# Side-chain replacements in a minibinder against a DUF3617 family protein

Target, a DUF3617 family protein from Pseudocitrobacter faecalis: MKRVKLAAIFAFTLAGSHSAMALDIQPGEWVRESTGKTTHVCYTEKMVAHLKKISPGNETTKEGCTNKYTKNTDTLLVNETICYKQDTKMHSVVEEKKISDTELRMNIKMDLESGGKKASFNTETVEKFVGKECSEASKGKAQK

Starting binder, 66 residues: MKKIKYIIKDDPGRKSIIEFTNPNDNSEEEILRILEKFYKEYPPDNPNGWVFGQALQEFINFLKAL

Computed backbone of the complex, before any changes:
């Protein structure tokens, strides 16, 4: 029954509701500008697809850091990370907002305390779509 | 408490805002070393942790530019 396989495939796509809301990033190369500097970023299809698996409120803990996505809609991703390691405390809140298919806005707020000394970093940056193919530079060399 | 604030406008019509405060005069090299330790665990191209990794990258890049 060769028709059964085709019907099963269509039935899965029609009956399988997978309407998970997730930040809708166009896969490809983007540039981020901050302080007159540019960073080339490759948002791969795997990275974008993974966002659809992130449920808001879920926490993961690794190496003393708790990572949580507090919002994940088609236009907004909010990440909160809190780290406690030895004499170091870090609190990070990052917002990625979709302005259009070719523009994202990223807001970063990081607070660090180590050895009783504090520092904080707050920035707003814009990311612009370059094209569907990632350049070698944008693919990010794994550690040097 | 010492604050260092950078507000930069970029043309056309885009502005970048960077605010860095270091009230206890931490060594910038020490802060960078701490951030790079976290960065190894959360690189910006990892699908599971890229958002935090990109934030670390921006802070690291800022400090290296000072």
């Amino acid at each position: 029954m060769k028709r059964v396989k085709l019907a099963a495939i269509f039935a899965f796509t029609l009956a399988g509701s997978h309407s998970a809301m997730a930040l809708d990033i166009q896969p490809g190369e983007w540039v981020r500008e901050s302080t007159g500097k540019t960073t080339h970023v490759c948002y791969t299809e795997k990275m974008v697809a993974h966002l659809k698996k992130i449920s808001p409120g879920n926490e993961t803990t690794k190496e003393g850091c708790t990572n949580k996505y507090t919002k994940n809609t088609d236009t907004l991703l909010v990440n909160e990370t809190i780290c406690y390691k030895q004499d170091t405390k870090m609190h990070s809140v990052v917002e990625e907002k979709k302005i259009s298919d070719t523009e994202l806005r990223m807001n970063i707020k990081m607070d660090l305390e180590s050895g009783g000394k504090k520092a904080s970093f707050n920035t707003e940056t814009v990311e612009k779509f370059v094209g569907k193919e990632c350049s070698e530079a944008s693919k990010g060399k794994a550690q040097k | 408490m010492k604050k260092i604030k950078y507000i930069i406008k970029d043309d056309p019509g885009r502005k970048s805002i960077i605010e860095f405060t270091n009230p206890n005069d931490n060594s910038e090299e020490e802060i960078l070393r701490i951030l790079e330790k976290f960065y190894k665990e959360y690189p910006p191209d990892n699908p599971n942790g890229w958002v935090f990794g990109q934030a670390l990258q921006e802070f690291i890049n800022f400090l290296k530019a000072l």

The site is mostly β-sheet. The binder's second strand pairs with the target's Ser120 to Glu124, while its helices cover a hydrophobic patch around the target's Met90, Ile108, Met110 and Phe121. Every structure and outcome here is computed, with no affinity measurement behind it.

Each variant is made from, and compared with, the reference: the best design so far. Replaced residues belong to the binder, and the partners they contact belong to the target.

## F20E, E41I, D45N

Q: Glu41 forms a salt bridge with Lys62, while Phe20 and Asp45 only graze the target. How does predicted binding shift, if at all, with these replacements?

A: It hardly shifts, and the reference stays. The binder repositions, and Ile41 lies against Lys62 and Glu63. Losing the salt bridge may be offset by ending repulsion from Glu63.

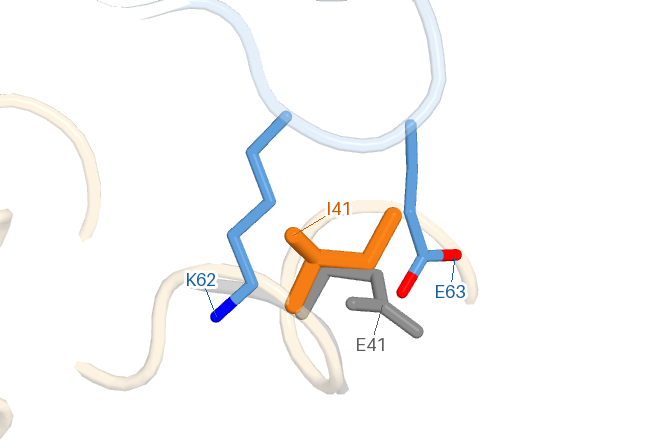
E41I beside target Lys62 and Glu63, with the old side chain gray, the new one orange and target residues blue. Only one of the repeated predictions is pictured each time, with dashes for its possible hydrogen bonds; some don't hold up in repeat predictions, and the text doesn't count them.

## F38Y, D45E, E58A, F59S

Q: Phe38 rests against Cys65 and Cys83, Asp45 grazes Met47, Glu58 pairs with Arg32, and Phe59 covers Met110 and Phe121. Is predicted binding lost here?

A: Yes, it declines sharply. Ala58 cannot form the salt bridge, Ser59 loses Met110, and Tyr38 loses Thr88. Stripping charge pairing and hydrophobic cover from the second helix probably contributes.

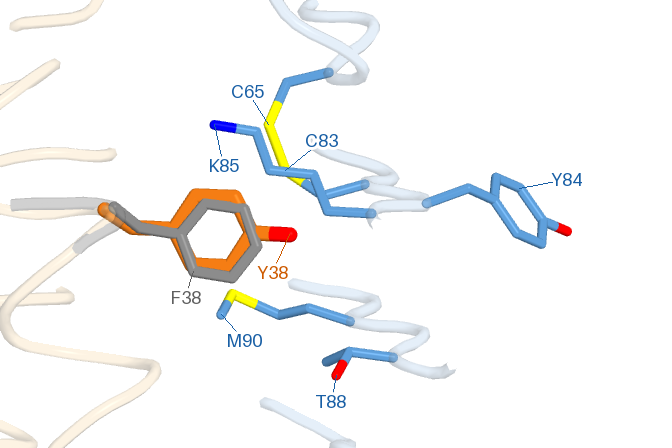
F38Y near target Cys65, Cys83, Lys85 and Met90.

## I18V, F20L, P23G, N26E

Q: Ile18 touches Thr35 and Phe121, Asn26 hydrogen-bonds to Lys118's backbone, and Phe20 and Pro23 make glancing contact. Which direction does predicted binding move?

A: It stays about flat, so the reference stands. Val18 keeps Phe121 and Leu20 meets Ala119, while Gly23 and Glu26 have no lasting partners. These loop contacts seem dispensable.

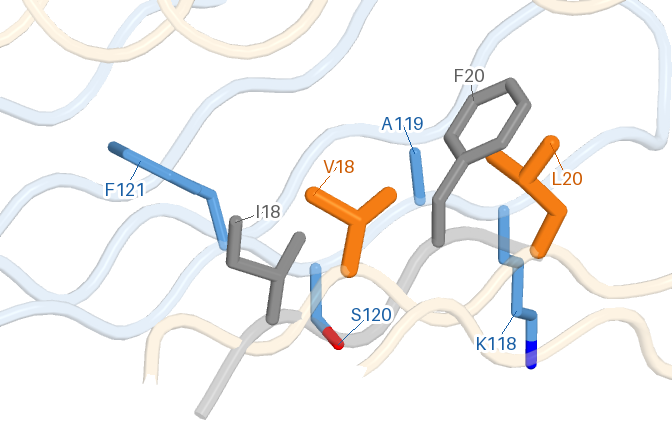
I18V and F20L near target Ala119 and Phe121, with the old binder overlaid on the new pose.

## D10N, S27F, G49F, F59V

Q: Asp10 sits near the like-charged Glu33, Ser27 and Gly49 have no steady partners, and Phe59 covers Met110 and Phe121. What does this variant do to predicted affinity?

A: It raises it, and this variant becomes the reference. The binder settles differently, with Asn10 hydrogen-bonding to Thr35 and Val59 keeping both hydrophobic partners. Phe27 lies along Lys117 to Ala119, and Phe49 meets Thr60, Lys62 and Asn67. Less repulsion and more buried surface could both help.

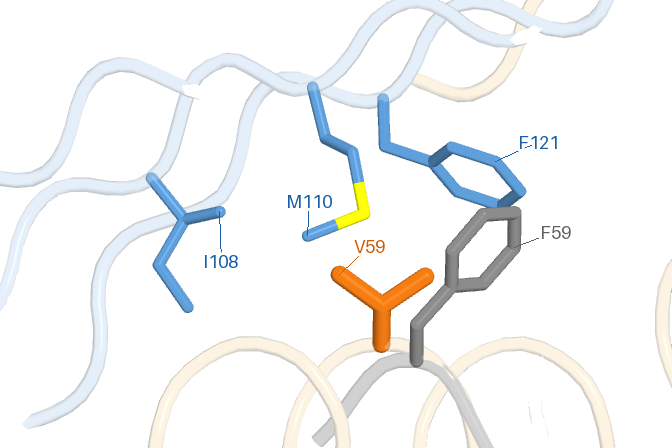
F59V beside target Ile108, Met110 and Phe121.

## S16D, E41P, W50M, A55E

Q: Ser16 touches Thr123, Glu41 pairs with Lys85, Trp50 nestles among Tyr43, Met47 and Leu51, and Ala55 faces Ile108. How does predicted binding shift?

A: Steeply downward. No reliable bound arrangement emerges, so the new contacts are unknown. Burying a charge at 55, shrinking Trp50 and putting proline in a helix are all plausible causes.

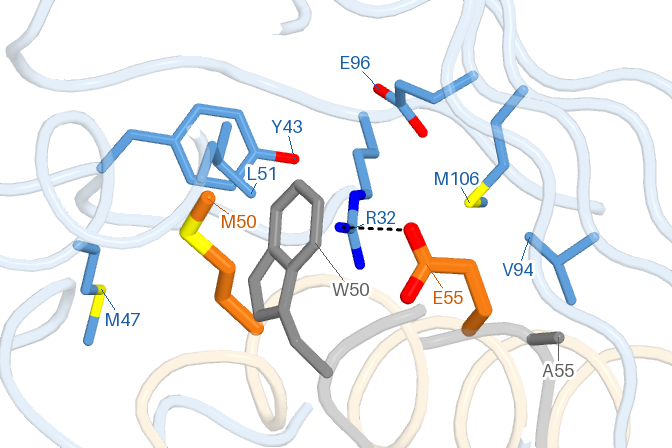
W50M and A55E near target Tyr43, Met47, Leu51 and Val94.

## R14K, L35V, A55N

Q: Arg14 contacts Glu124 and Val126, Leu35 touches Leu112, and Ala55 faces Ile108. Is predicted binding lost?

A: Yes, it declines. Lys14 approaches the positive Arg105, and Val35 scarcely reaches Leu112. Asn55 hydrogen-bonds to Ser92, but its amide sits among Val94, Ile108 and Met110, where shedding water is probably costly.

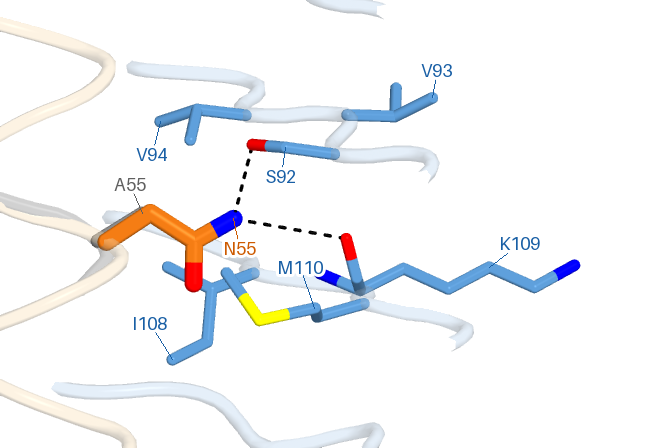
A55N among target Ser92, Val94, Ile108 and Met110.

## R14K, N22D, F62A

Q: Arg14 hydrogen-bonds to Glu124's backbone, Asn22 skims Lys117, and Phe62 touches Thr35 and Thr123. Which direction does predicted binding move?

A: Upward, giving a new reference. Lys14 lies against Glu33, Thr125 and Val126, Ala62 keeps Thr35, and the binder's Lys15 gains backbone pairing with Glu124. Removing the ring may let the strands close up. R14K also appears in the preceding variant, so it cannot simply take the credit.

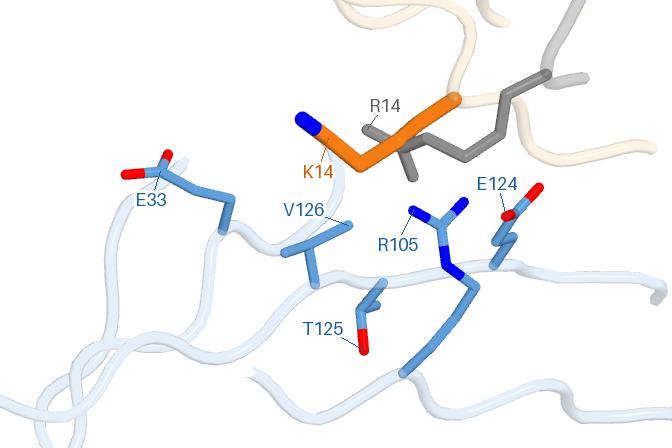
R14K near target Glu33, Glu124, Thr125 and Val126.

## E41V, D45P, Q54V, A65F

Q: Glu41 pairs with Lys85, Gln54 hydrogen-bonds to Arg32 and Tyr43, and Asp45 and Ala65 are marginal contacts. What happens to predicted affinity?

A: It falls greatly. Val41 loses the salt bridge, Val54 keeps only Met106, and Phe65 finds no partner. The hydrogen bonds at 54 are a likely loss, since valine's side chain cannot make them.

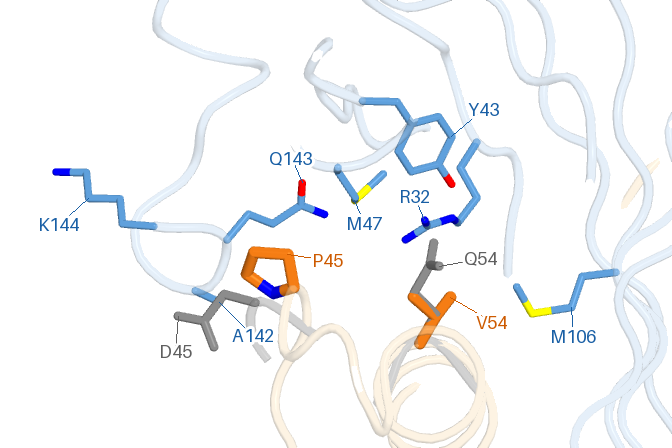
Q54V and D45P near target Arg32, Tyr43, Met47 and Met106.

## N24E, F38Y, P47H, V51T

Q: Asn24 touches Lys117, Phe38 contacts Cys83 and Thr88, Pro47 meets His50, and Val51 sits among Tyr69, Asn79 and Val94. How does predicted binding shift?

A: Downward. Most contacts survive, and Tyr38 and Thr51 add hydrogen bonds to Thr88 and Tyr69 respectively. The contacts do not explain the decline, though partly buried hydroxyls may cost more than they return.

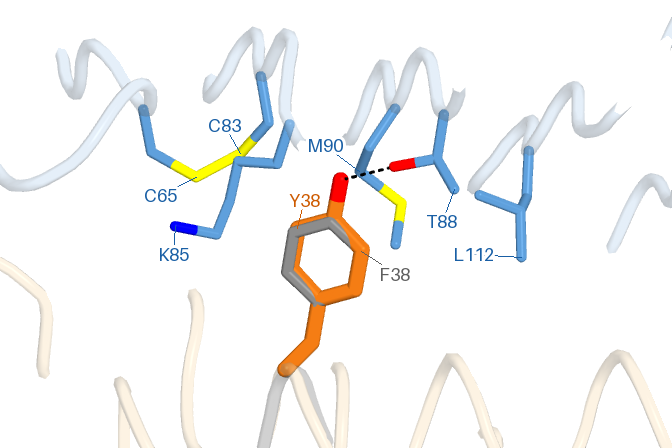
F38Y near target Cys83, Lys85, Thr88 and Met90.

## I18V, Y42Q, W50Y, N61D

Q: Ile18 touches Phe121, Tyr42 hydrogen-bonds to the backbone of Lys62 and Glu63, Trp50 contacts Leu51, and Asn61 meets Lys37. Is predicted binding lost?

A: Yes, it weakens. Gln42 disengages and Tyr50 trades Leu51 for Leu77. These changes apparently outweigh Asp61's new salt bridge with Lys37. Val18, tolerated earlier, is a less likely cause.

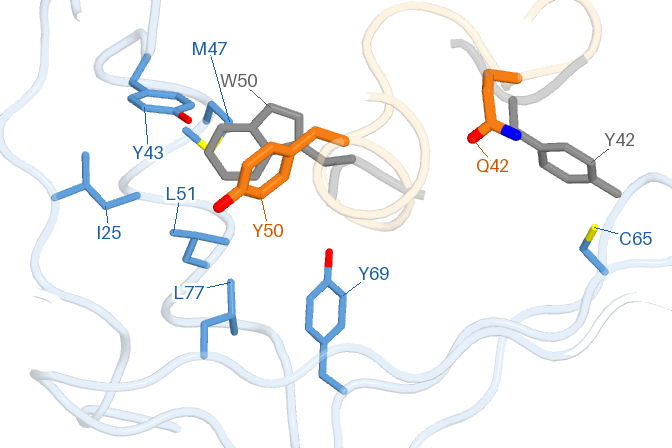
W50Y and Y42Q near target Tyr43, Met47, Cys65 and Leu77.

## I8Q, K15R, D45T, N61Q

Q: Ile8 touches Thr35, Lys15 pairs through its backbone with Glu124, Asp45 grazes Met47, and Asn61 meets Lys37. Which direction does predicted binding move?

A: Far downward. Gln8 and Thr45 lose contact, Arg15 keeps the pairing, and Gln61 hydrogen-bonds to Ser34. Such modest changes do not readily account for so large a drop.

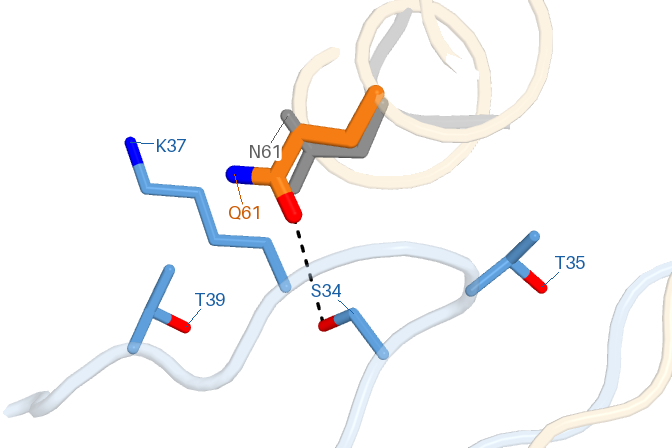
N61Q near target Ser34, Thr35 and Lys37.

## I17H, I18T, F20E, A55F

Q: Ile17 pairs with Asn122's backbone, Ile18 touches Phe121, Phe20 meets Ala119, and Ala55 faces Ile108. What does this variant do to predicted affinity?

A: It reduces it severely. The binder moves, and all three replaced strand residues disengage. Phe55 reaches Met90, Val94 and Met110, but its bulk may wedge the partners apart, while the more polar strand may hold less well.

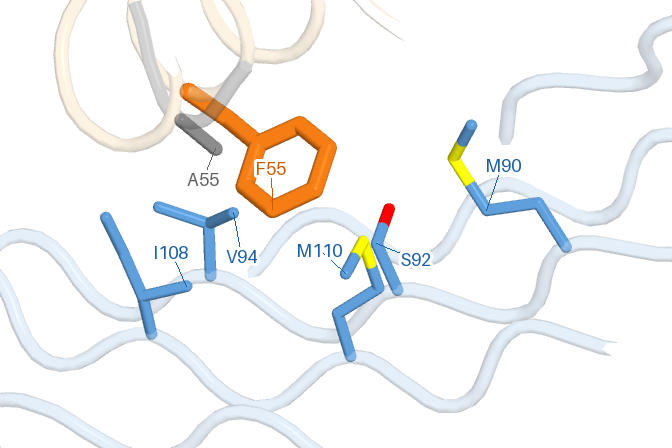
A55F among target Met90, Val94, Ile108 and Met110.

## E19V, F20Y, I31T, L35Y

Q: Glu19 pairs with Ser120's backbone, Phe20 meets Ala119, and Ile31 and Leu35 both contact Phe121. How does predicted binding shift?

A: Strongly downward. Val19 and Tyr20 keep their partners, but Thr31 makes only faint contact, and Tyr35 gains Met90 and Met110 while losing Phe121. Hydroxyls probably suit this greasy patch poorly.

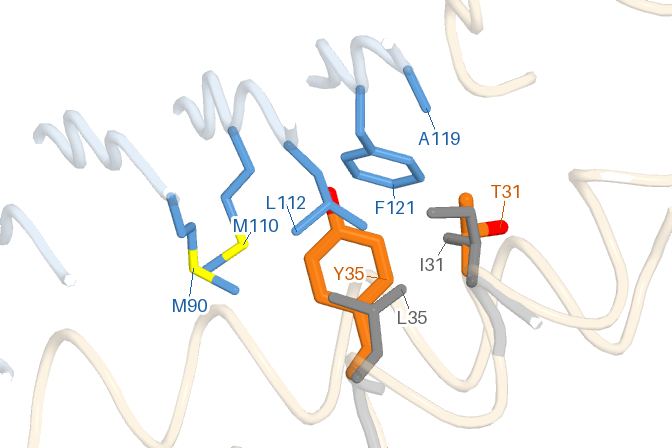
L35Y and I31T near target Met90, Met110, Leu112 and Phe121.

## P12A, K15E, L35F, V51H

Q: Pro12 has no steady partner, Lys15 pairs with Glu124's backbone, Leu35 touches Leu112 and Phe121, and Val51 sits among Tyr69, Asn79 and Val94. Is predicted binding lost?

A: No, it improves, and this variant becomes the reference. Ala12 meets Glu33 and Val126, and Glu15 keeps the pairing. Phe35 adds Met90 and Met110 without giving up Phe121, while His51 hydrogen-bonds to Tyr69 and Glu96. Each ring seems matched to its surroundings, though neither is tested alone.

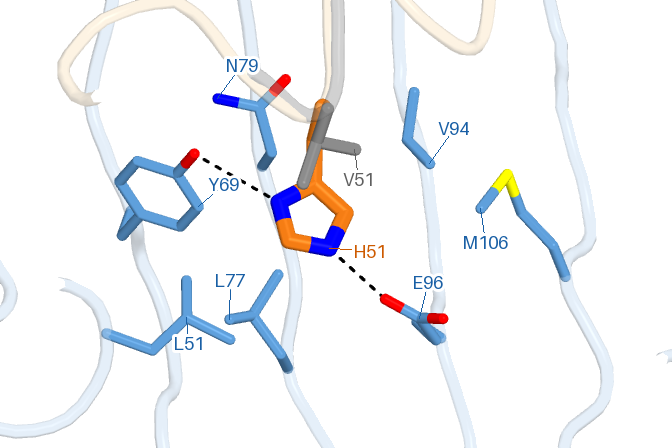
V51H among target Tyr69, Asn79, Val94 and Glu96.

## E15H, N48H, F49Q, E58T

Q: Glu15 pairs with Glu124's backbone, Asn48 and Phe49 contact Thr60 and Asn67, and Glu58 bonds to Arg32 and Ser34. Which direction does predicted binding move?

A: Downward. His15 loses the pairing, His48 loses Asn67, Gln49 only brushes the surface, and Thr58 keeps just Ile108. The cost is probably shared among these losses.

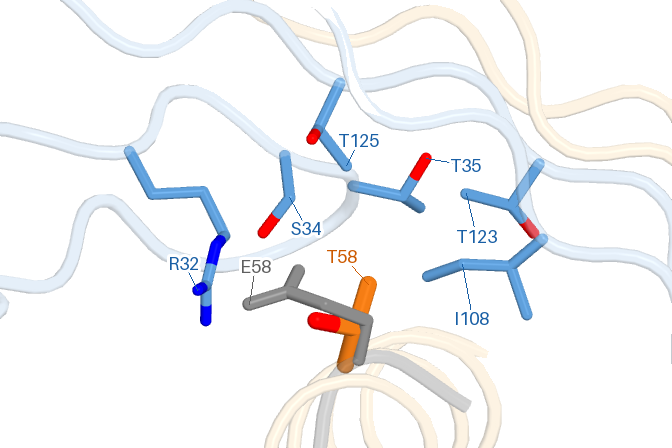
E58T near target Arg32, Ser34 and Ile108.

## I18L, Y42M, L56Y

Q: Ile18 touches Phe121, Tyr42 grips the loop around Glu63, and Leu56 contacts Met90 and Met110. What happens to predicted affinity?

A: It drops a long way. Leu18 keeps Phe121, but Tyr56 loses Met110, and Met42 disengages just as Gln42 does. Position 42 appears to need tyrosine's combination of ring and hydroxyl.

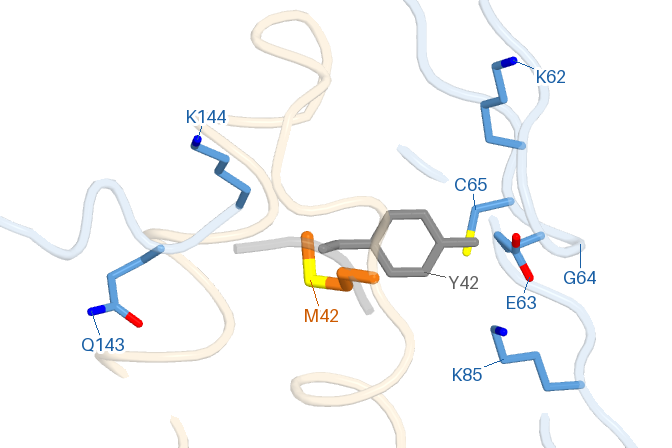
Y42M near target Lys62, Glu63, Cys65 and Lys85.

## K14R, E19L, F20L

Q: Lys14 lies against Glu124 and Val126, Glu19 pairs with Ser120's backbone, and Phe20 meets Ala119. How does predicted binding shift?

A: Downward, although Arg14 forms salt bridges with Glu33 and Glu124 and both leucines keep the old contacts. The binder's Ala12 loses its partners and its Asn10 loses Glu124, so arginine may displace these neighbors.

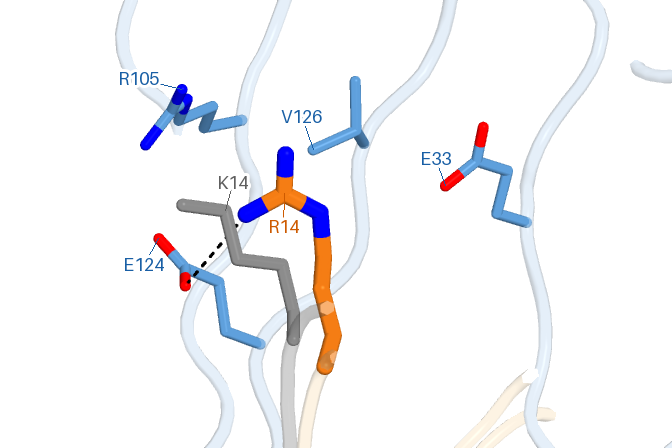
K14R near target Glu33, Arg105, Glu124 and Val126.

## S16G, N24R, N48D, F52G

Q: Ser16 hydrogen-bonds to Thr35 and Thr123, Asn24 skims Lys117, Asn48 touches Thr60, and Phe52 covers Thr81, Cys83, Met90 and Met110. Is predicted binding lost?

A: Yes, it declines heavily. Both glycines give up nearly all contact, and Arg24 brings positive charge to Lys117. Asp48's salt bridge with Lys62 probably cannot offset a cavity at 52.

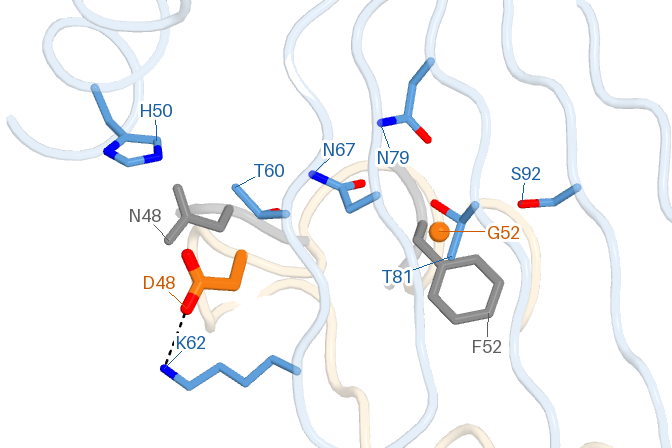
F52G and N48D near target Lys62, Asn79, Thr81 and Ser92.

## A12T, E19Y, F27E, E41Q

Q: Ala12 touches Glu33 and Val126, Glu19 pairs with Ser120's backbone, Phe27 rests against Lys117, and Glu41 forms a salt bridge with Lys85. Which direction does predicted binding move?

A: Far downward. Thr12 loses Val126, and the binder's Glu15 unpairs from Glu124. Tyr19 and Glu27 keep their partners, while Gln41 hydrogen-bonds to Glu63 and Lys85. Fraying of the strand pairing may contribute, but the size of the drop is unexplained.

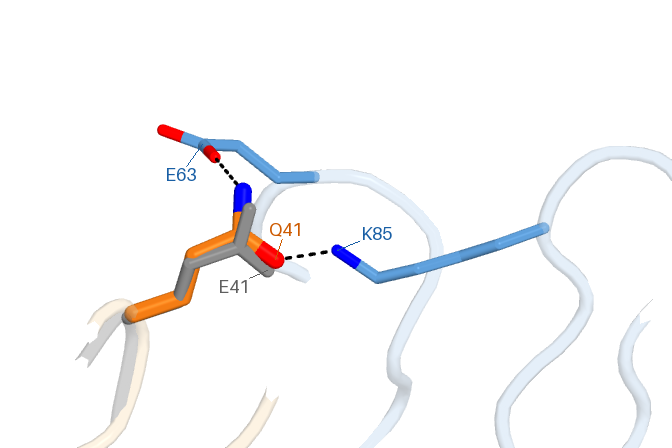
E41Q beside target Glu63 and Lys85.

## The final design

The best design overall is the P12A, K15E, L35F, V51H variant, which also carries D10N, S27F, G49F, F59V, R14K, N22D and F62A. Its predicted binding is far better than the start's, and its interface is modelled with confidence.

Final binder: MKKIKYIIKNDAGKESIIEFTDPNDNFEEEILRIFEKFYKEYPPDNPNFWHFGQALQEVINALKAL

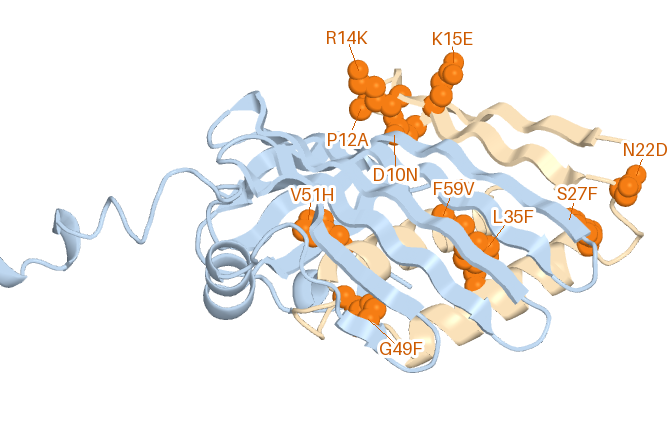
The final complex, with the target pale blue, the binder pale orange and side chains that differ from the start as orange spheres.

## What this target wants

Because replacements come in groups, these preferences are inferences. The predictions favor a binder strand, positions 15 to 21, paired with the target's Lys118 to Glu124. They also favor hydrophobic cover over the target's Met90, Met110, Leu112 and Phe121, using phenylalanine at binder positions 35, 38 and 52 and aliphatic side chains at 18, 31, 56 and 59. Binder Phe49 and Trp50 extend this cover, with small alanines at 12, 55 and 62.

Around that core, the predictions favor polar groups with specific partners: binder Tyr42 for the target's Glu63 loop, binder His51 for target Tyr69 and Glu96, and binder Gln54 and Glu58 for target Arg32.

They disfavor bulk or polarity at binder position 55, hydroxyls in the hydrophobic core, and shrinking the aromatic anchors at 42, 50 and 52. An added salt bridge at the rim does not by itself secure better predicted binding.